A glutamine on an exposed strand lay at the heart of this site, offering both its side-chain amide and its backbone for hydrogen bonds. It belonged to the target, an HTH dtxR-type domain-containing protein from an Anaerolineae bacterium, and the binder was an antibody Fv.

Target sequence: MLSLTENQLNTLKTIHEIQQEAEIDVVEDTQLAERIGIPTNAIQGTLEALAEGGYVQLEKVDALSGTRYMVSLTEIGQTAL

Starting binder: VH: EVQLQQSGPELEKPGASVKISCKASGYTFTKSYMNWVKQSNGKSLEWIGNIHPKYGITSYNQKFKGRATLTVDKSSSTAYMQLKSLTSEDSAVYYCARTLRGNSALDYWGQGTTLTVSS VL: DIQMTQSPASLSASVGETVTITCRASKNIFGQLAWYQQKQGKSPQLLVYNAYKLAEGVPSRFSGSGSGTQFSLKINSLQPEDFGSYYCQHNNIFNMTFGGGTKLEIK

Folding the sequences together gives this model.
């Protein structure tokens, strides 16, 4: 989609890849960060922007290790690939 | 050919617990989220939560957190919903419903299980 | 939480009429909306998903429309089997919410 950054598109693609490999609809932000090779808190801002645009659905989970996001790709997000 | 067969009616007293089952057939049980929905007074629908049968990942409506517990038995393709600390407000019909793959819509529903909670 | 406001709560119509039921979300839901039909004494059945897409086996006289916060289900040329209750739903895999329902009765 024309308004998405390269980083946003790469994030959507990575979510999709993990979903297909594991046959699961929900991915943790830590899995994304590890696959992309960046810190978890660096991916969280990207996920928030994608959710604001309707490309993903997020659930925020507070854990002892800090804030975690569970993420699922929407149909809009799939279409952007 | 997809079928979700739920356990029979339940009659309970306040403060008790109940466990309702939902046996799936006609599809690969582990590939679709299983959801639970409450229908009160034959009208109002409320989502209770869902579970991914392969990984056991759950999400709950905040209203039911701490009282509802969703589990599965993969070997029998059966999902369970346990509801504890029952009150008369829990009297309702409870449905299991499968998530449409790749979408959050509920494409197949069980026949419903009636729970009556009375003193 | 997203609140879904469905209207009307009840509707009387004759066979052959066209009716429209509406659903309003408290926030933009990006077309993540489903419609269900429930006949008396039966389980709900999926009619529409993604606001526009008809589920398998649903007659083409049903159509969904809308975007943002405003959505509609239109039933053209009502048939006797169309009477019952209709529900909209915001489809979020982490938290689903239903509208209050619309009871469609024969006039």
């Amino acid at each position: 989609m024309l308004s998405l950054t390269e980083n946003q598109l790469n994030t959507l693609k990575t979510i999709h890849e993990i979903q297909q490999e594991a046959e699961i609809d929900v991915v943790e932000d830590t899995q994304l960060a590890e696959r992309i090779g960046i810190p978890t808190n660096a991916i969280q801002g990207t996920l928030e922007a994608l959710a604001e645009g309707g490309y993903v659905q997020l659930e925020k989970v507070d854990a002892l290790s800090g804030t975690r996001y569970m993420v699922s790709l929407t149909e809009i997000g799939q279409t952007a690939l | 050919e997809v079928q979700l067969q739920q356990s029979g009616p339940e009659l309970e007293k306040p403060g008790a617990s109940v466990k309702i089952s939902c046996k799936a057939s006609g599809y690969t049980f582990t590939k679709s989220y299983m959801n639970w929905v409450k229908q009160s007074n034959g009208k109002s629908l409320e989502w209770i939560g869902n579970i991914h049968p392969k990984y056991g990942i759950t999400s709950y409506n905040q209203k039911f957190k701490g009282r509802a517990t969703l589990t599965v038995d993969k070997s029998s393709s059966t999902a369970y919903m346990q509801l504890k600390s029952l009150t008369s407000e829990d009297s309702a019909v409870y449905y299991c419903a499968r998530t449409l793959r790749g979408n959050s819509a509920l494409d197949y529903w069980g026949q419903g299980t009636t729970l009556t909670v009375s003193s | 939480d997203i609140q879904m406001t469905q209207s009307p709560a009840s509707l009387s119509a004759s066979v052959g009429e066209t009716v429209t039921i509406t659903c309003r979300a408290s926030k933009n839901i990006f077309g993540q909306l489903a419609w269900y039909q429930q006949k008396q004494g039966k389980s709900p059945q999926l009619l529409v998903y993604n606001a526009y897409k008809l589920a398998e086996g649903v007659p083409s006289r049903f159509s969904g429309s809308g975007s943002g916060t405003q959505f509609s289900l239109k039933i053209n040329s009502l048939q006797p089997e169309d009477f019952g209750s209709y529900y909209c739903q915001h489809n979020n895999i982490f938290n689903m919410t239903f509208g209050g329902g619309t009871k469609l009765e024969i006039k």

Numbering is sequential along each chain, not by an antibody scheme. Binder residues are marked heavy or light, and unmarked ones are the target's. The glutamine, Gln57, met light CDR-L1 and CDR-L3. Light Phe94 lay across the strands, light Phe30 rested on Gly53, Gly54 and Ile76, and the heavy chain faced the acidic stretch from Ala22 to Val26.

All structures were computed rather than measured, and every effect on binding is a judgement drawn from the predicted interface. Each trial applied swaps to the template, the best design so far.

## Trial 1

Following heavy Tyr55→Glu / light Gly31→Asn / light Asn50→His, the binder was predicted to bind more strongly, and it became the template. Light Asn31 hydrogen-bonded to Glu75 and packed on Ile76, neither of which glycine had done, while light His50 kept only the packing on Glu75. Heavy Glu55 just grazed Ile24, and heavy Lys54 took over the tyrosine's bond to the Ala22 backbone. No single swap could be credited.

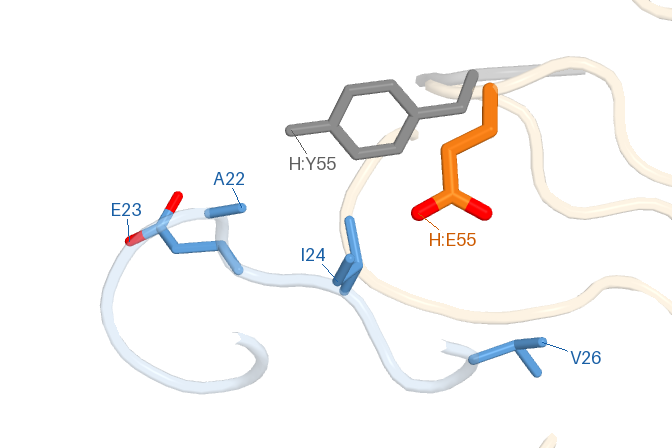
Heavy Tyr55→Glu near Ala22, Glu23, Ile24 and Val26, with the old side chain gray, the new one orange and target residues blue. In every panel, a dashed line is a polar contact in that particular model; some don't hold up in repeat predictions, and the text doesn't count them.

## Trial 2

The binder bearing heavy Tyr33→Ser / light Phe30→Arg / light Asn92→Tyr was expected to stick far worse than the template. No reliable pose emerged. The original residues had packed on Asp25 and Val26, the glycine pair and Ile76, and Gln57, respectively. Arginine plausibly suited the uncharged glycine patch poorly, but the cause was not isolated.

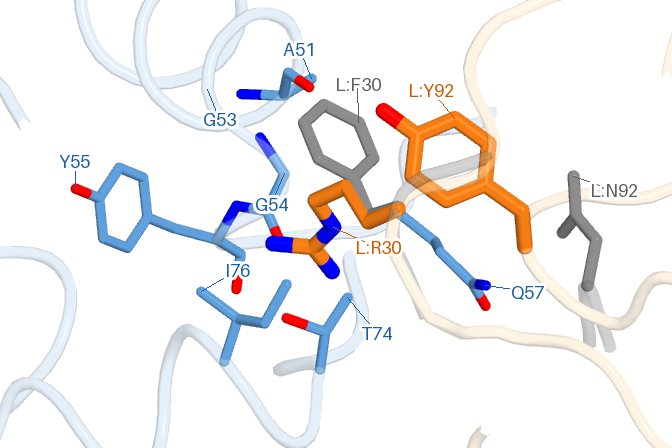
Light Phe30→Arg / light Asn92→Tyr laid onto the template's pose, near Gly53, Gly54, Gln57 and Ile76.

## Trial 3

For heavy Glu55→Arg / light Phe30→Val / light Asn91→Glu, predicted binding was far lower. Heavy Arg55 gained a salt bridge to Glu28 and a hydrogen bond to Gln31, and light Glu91 kept the backbone bond to Gln57. However, light Val30 reached only Ile76, leaving the glycines, and light Gln32 lost its bond to Gln57. The new charge pair apparently could not offset a disturbed light-chain fit.

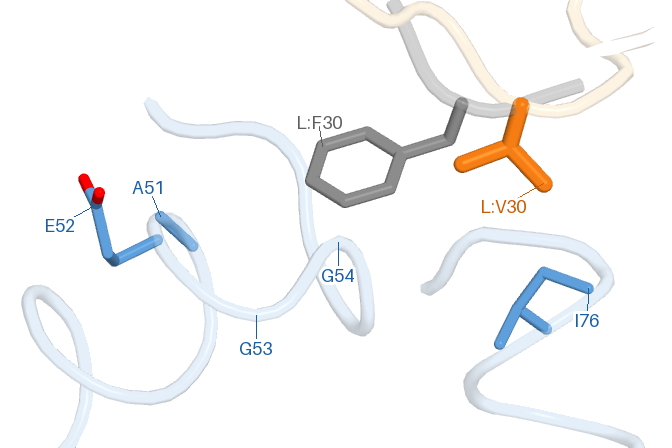
Light Phe30→Val near Gly53, Gly54 and Ile76.

## Trial 4

When light Asn31→Phe / light Asn92→Asp / light Phe94→Val was modelled, the complex was greatly destabilized and had no dependable pose. Light Phe94 had spanned Val26, Gln57 to Glu59, Met70 and Val71, a surface probably too broad for valine. Phenylalanine also lacked light Asn31's means of bonding to Glu75.

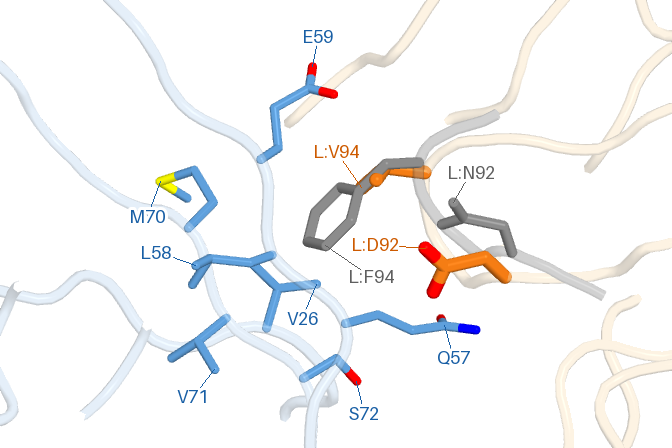
Light Phe94→Val / light Asn92→Asp laid onto the template's pose, near Val26, Gln57, Glu59 and Met70.

## Trial 5

Following light Gln32→Tyr, the binder was predicted to bind much more weakly. The tyrosine hydrogen-bonded to Thr74 and the backbones of Gly54 and Ile76, but abandoned Gln57, and light Asn31 lost hold of Glu75 and Ile76. The ring seemed to displace a better arrangement, so its new bonds brought no net gain.

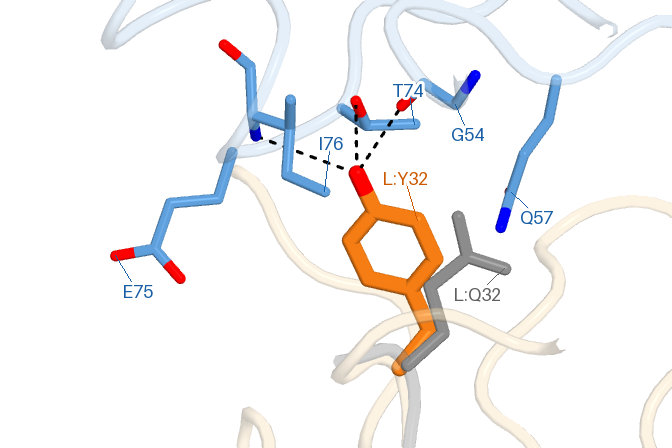
Light Gln32→Tyr among Gly54, Gln57, Thr74, Glu75 and Ile76.

## Trial 6

The binder bearing heavy Lys31→Arg / light Asn31→His was expected to stick worse than the template. Heavy Arg31 preserved the lysine's salt bridge to Glu23. Light His31 lost the bond to Glu75 and only brushed Ile76, making it the likelier culprit.

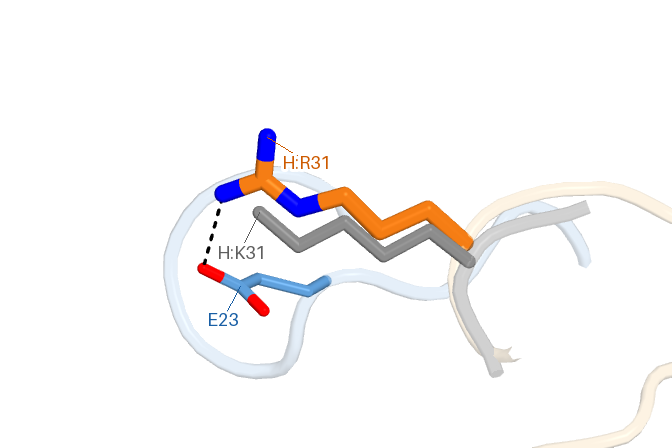
Heavy Lys31→Arg beside Glu23.

## Trial 7

For heavy Tyr33→Ala, predicted binding was higher, and this design became the template. The tyrosine had packed on Asp25 and Val26, whereas alanine made no lasting contact. Instead, heavy His52 settled on Val26, and heavy Lys54 gained a salt bridge to Glu23 and packing on Ile24. Removing the ring probably let CDR-H2 sit closer, which also suggested that its loss was not the trouble in trial 2.

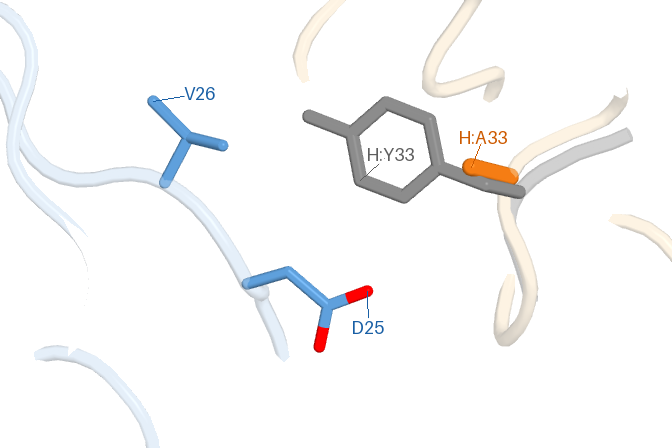
Heavy Tyr33→Ala beside Asp25 and Val26.

## Trial 8

When heavy Lys31→Tyr / heavy Ser59→Asp / light Phe30→Val was modelled, the complex was greatly destabilized, with no trustworthy pose. Each swap carried a possible cost. Tyrosine could not form a salt bridge with Glu23, aspartate put a like charge where serine had bonded to Glu59, and valine offered the glycines no ring.

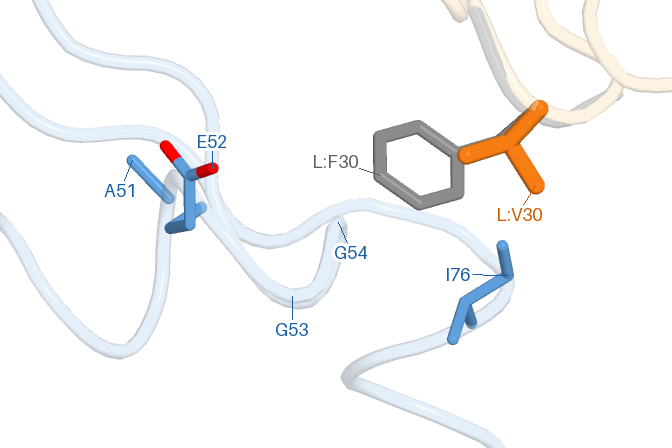
Light Phe30→Val laid onto the template's pose, near Gly53, Gly54 and Ile76.

## Trial 9

Following heavy Lys31→Arg / light Ile93→Leu, the binder was predicted to bind about as strongly as before, so the template stayed. Light Leu93 kept the bond to Gln57, which ran through its backbone and needed no particular side chain. Heavy Arg31 only skimmed Glu23 and Asp25, suggesting that the lysine's salt bridge was dispensable.

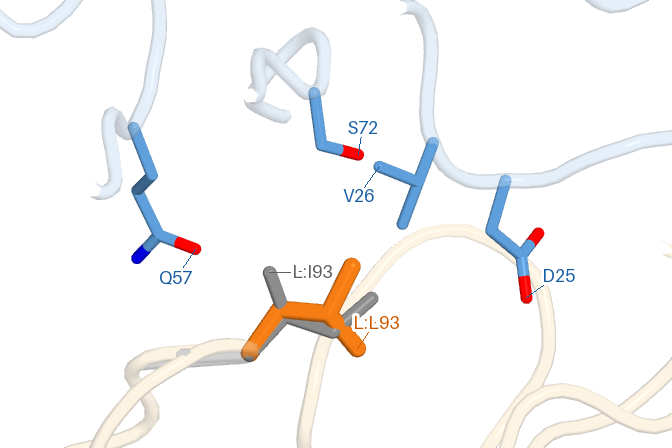
Light Ile93→Leu near Asp25, Val26, Gln57 and Ser72.

## Trial 10

The binder bearing heavy Ile57→Phe / heavy Gly102→Pro was expected to stick better than the template, and replaced it. Heavy Phe57 packed on Val26 and Met70 as isoleucine had, perhaps covering them more fully. Heavy Pro102 hardly met Gln78 but may have stiffened CDR-H3, where heavy Arg101 gained a salt bridge to Asp25. Light Ile93 also reached Asp25. The swaps' shares could not be separated.

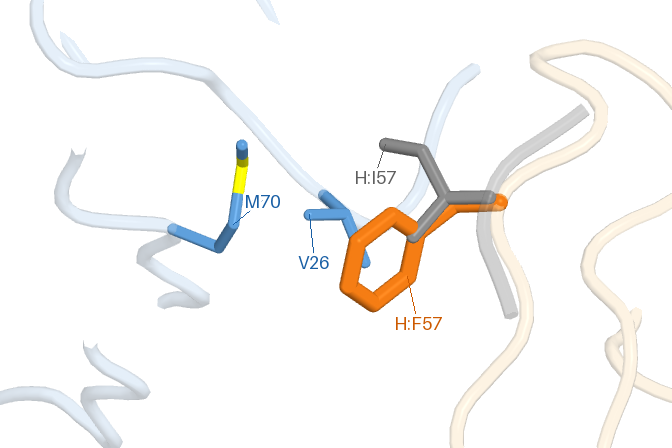
Heavy Ile57→Phe beside Val26 and Met70.

## Trial 11

For heavy Lys54→Val, predicted binding was essentially steady, and the swap was not kept. Valine retained the packing on Ile24 but lost the Ala22 backbone bond and the Glu23 salt bridge. Those polar links may have been worth little because water competed for them.

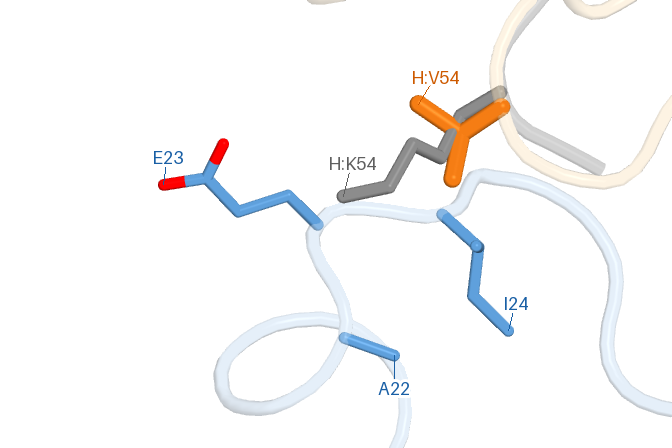
Heavy Lys54→Val near Ala22, Glu23 and Ile24.

## Trial 12

When heavy Ser59→Trp / heavy Arg101→Ser / light Asn92→Tyr was modelled, the complex was greatly destabilized and no convincing pose remained. Serine could not replace the salt bridge to Asp25. The large rings, replacing small residues beside Glu59 and Gln57, may also have crowded the strand.

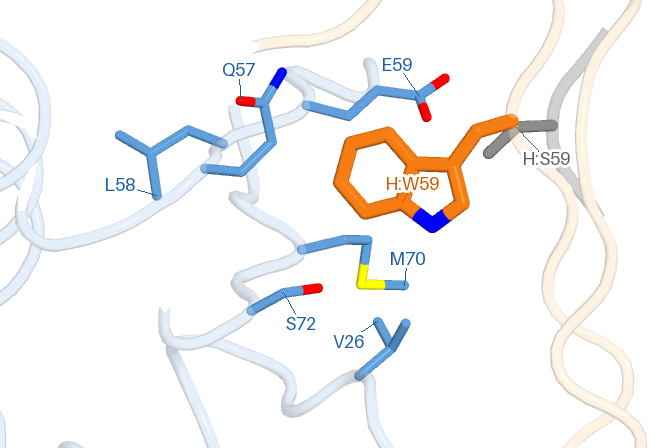
Heavy Ser59→Trp near Val26, Gln57, Glu59 and Met70.

## Trial 13

Following light Phe30→Ser, the binder was predicted to bind more weakly. Serine left Gly53 and Gly54 and scarcely reached Ile76, while light Asn31 lost its bond to Glu75. Glycines leave the backbone open for a flat ring to lie on, and this lone swap suggested that such packing helped position CDR-L1.

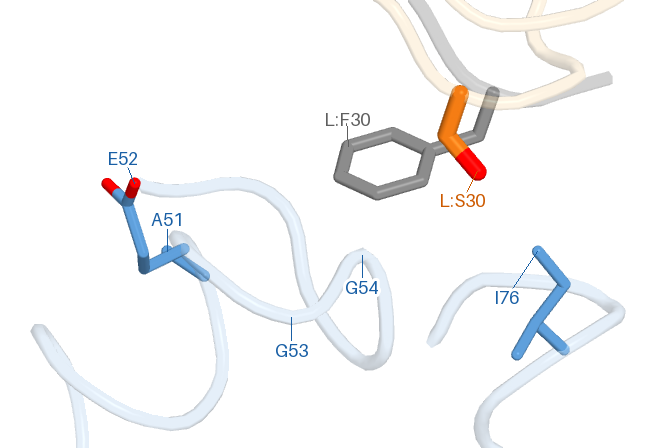
Light Phe30→Ser near Gly53, Gly54 and Ile76.

## Trial 14

The binder bearing heavy Glu55→Trp / light Phe94→Lys was expected to stick far worse than the template, and could not be placed reliably. Heavy Glu55 had by now been bonding to the backbone of Asp25 and Val26, despite the like charge nearby. Tryptophan could not accept those bonds, and lysine brought a charge to the largely nonpolar patch under light Phe94. Either could have been responsible.

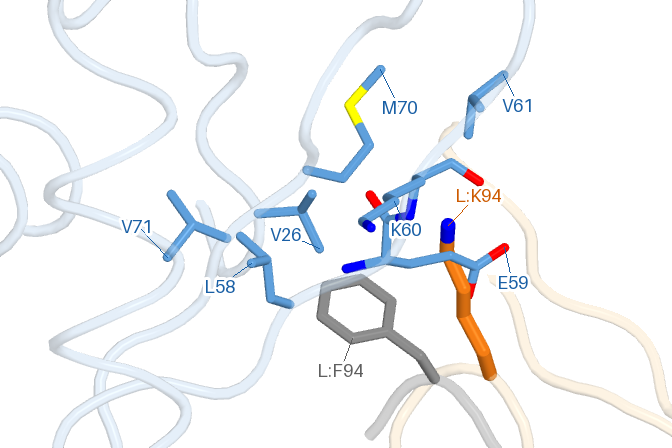
Light Phe94→Lys laid onto the template's pose, near Val26, Leu58, Glu59, Met70 and Val71.

## Trial 15

For heavy Ser104→Tyr, predicted binding was about level, and the template stood. Serine had made no regular contact, whereas tyrosine packed on Gln57 and bonded to the Leu73 backbone. Light Ile93 left Asp25, but the contacts did not clearly explain the lack of gain.

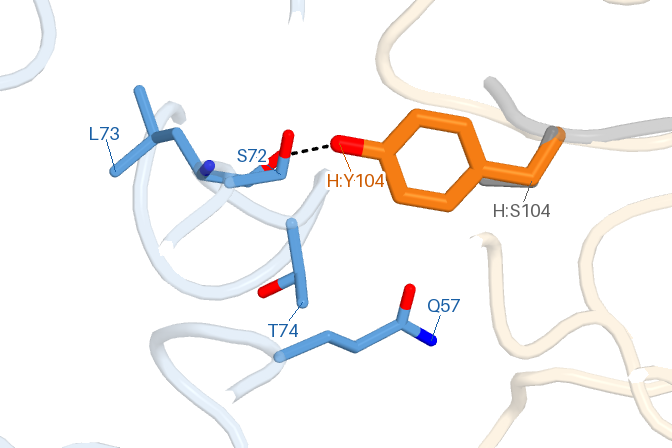
Heavy Ser104→Tyr near Gln57, Ser72, Leu73 and Thr74.

## Trial 16

When heavy Glu55→Gly / heavy Phe57→Trp / heavy Arg101→Glu was modelled, the complex was greatly destabilized. Heavy Trp57 still packed on Val26 and Met70, but heavy Gly55 and heavy Glu101 made no lasting contact. Losing the backbone bonds and the Asp25 salt bridge together probably loosened the hold on the acidic loop.

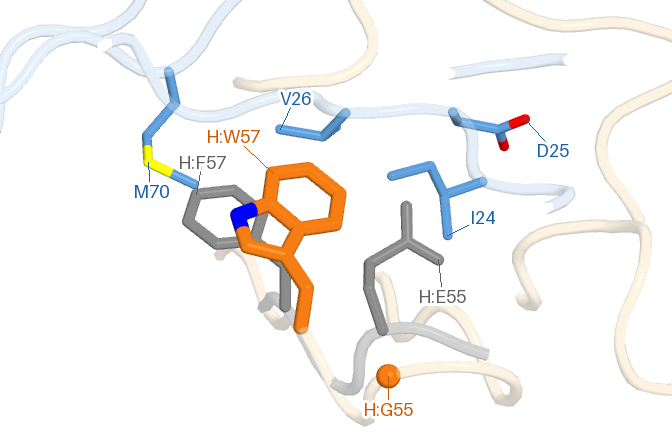
Heavy Phe57→Trp / heavy Glu55→Gly near Ile24, Asp25, Val26 and Met70.

## Trial 17

Following light Phe30→Leu / light Asn91→Arg, the binder was predicted to bind much more weakly. Light Arg91 kept the backbone bond to Gln57, but light Leu30 only grazed Glu52 and the glycines, and both it and light Asn31 were off Ile76. Leucine seemed a poor substitute for a flat ring, though the bulky arginine may have contributed.

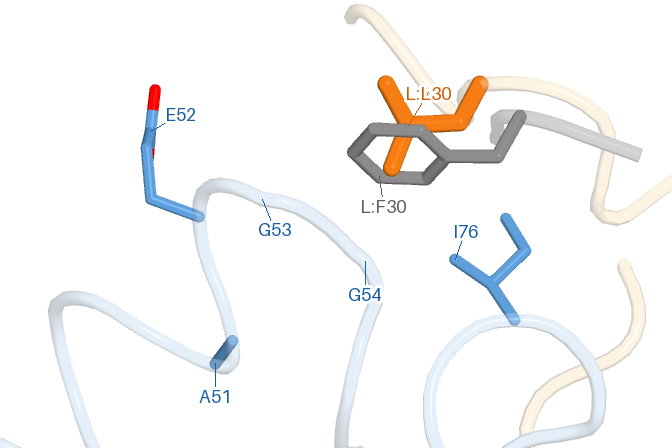
Light Phe30→Leu near Glu52, Gly53, Gly54 and Ile76.

## What the target wants

The best design came from trial 10. It carried heavy Tyr33→Ala / Tyr55→Glu / Ile57→Phe / Gly102→Pro and light Gly31→Asn / Asn50→His, and was predicted to bind far better than the start, with a confidently modelled interface.

Final binder: VH: EVQLQQSGPELEKPGASVKISCKASGYTFTKSAMNWVKQSNGKSLEWIGNIHPKEGFTSYNQKFKGRATLTVDKSSSTAYMQLKSLTSEDSAVYYCARTLRPNSALDYWGQGTTLTVSS VL: DIQMTQSPASLSASVGETVTITCRASKNIFNQLAWYQQKQGKSPQLLVYHAYKLAEGVPSRFSGSGSGTQFSLKINSLQPEDFGSYYCQHNNIFNMTFGGGTKLEIK

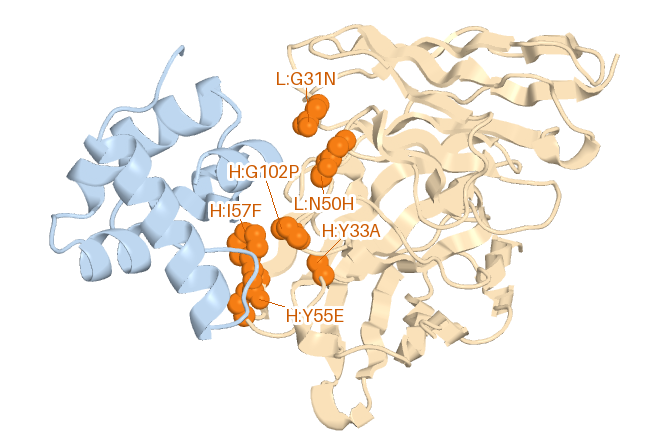
The whole final complex, with the target pale blue, the binder pale orange and side chains that differ from the start as orange spheres.

On the light chain, the predictions favored a flat ring at position 30 over Gly53, Gly54 and Ile76, asparagine at 31 for Glu75, and glutamine at 32 for Gln57. They favored keeping light Phe94 across the strands and the backbone bonds from light 91 and 93 to Gln57, though light 94 was never changed alone.

On the heavy chain, they favored a small residue at 33 and, on evidence from combined swaps, glutamate at 55 for the loop backbone, phenylalanine at 57 on Val26 and Met70, and arginine at 101 for Asp25, with proline beside it. Heavy 54 and 104 tolerated change.

The predictions argued against shrinking light Phe30 or putting a ring at light 32. Every design that altered light Asn91 or Asn92 also fared far worse, although always alongside other swaps. New contacts were not worth pursuing when they cost the light chain its fit around Gln57 and Ile76.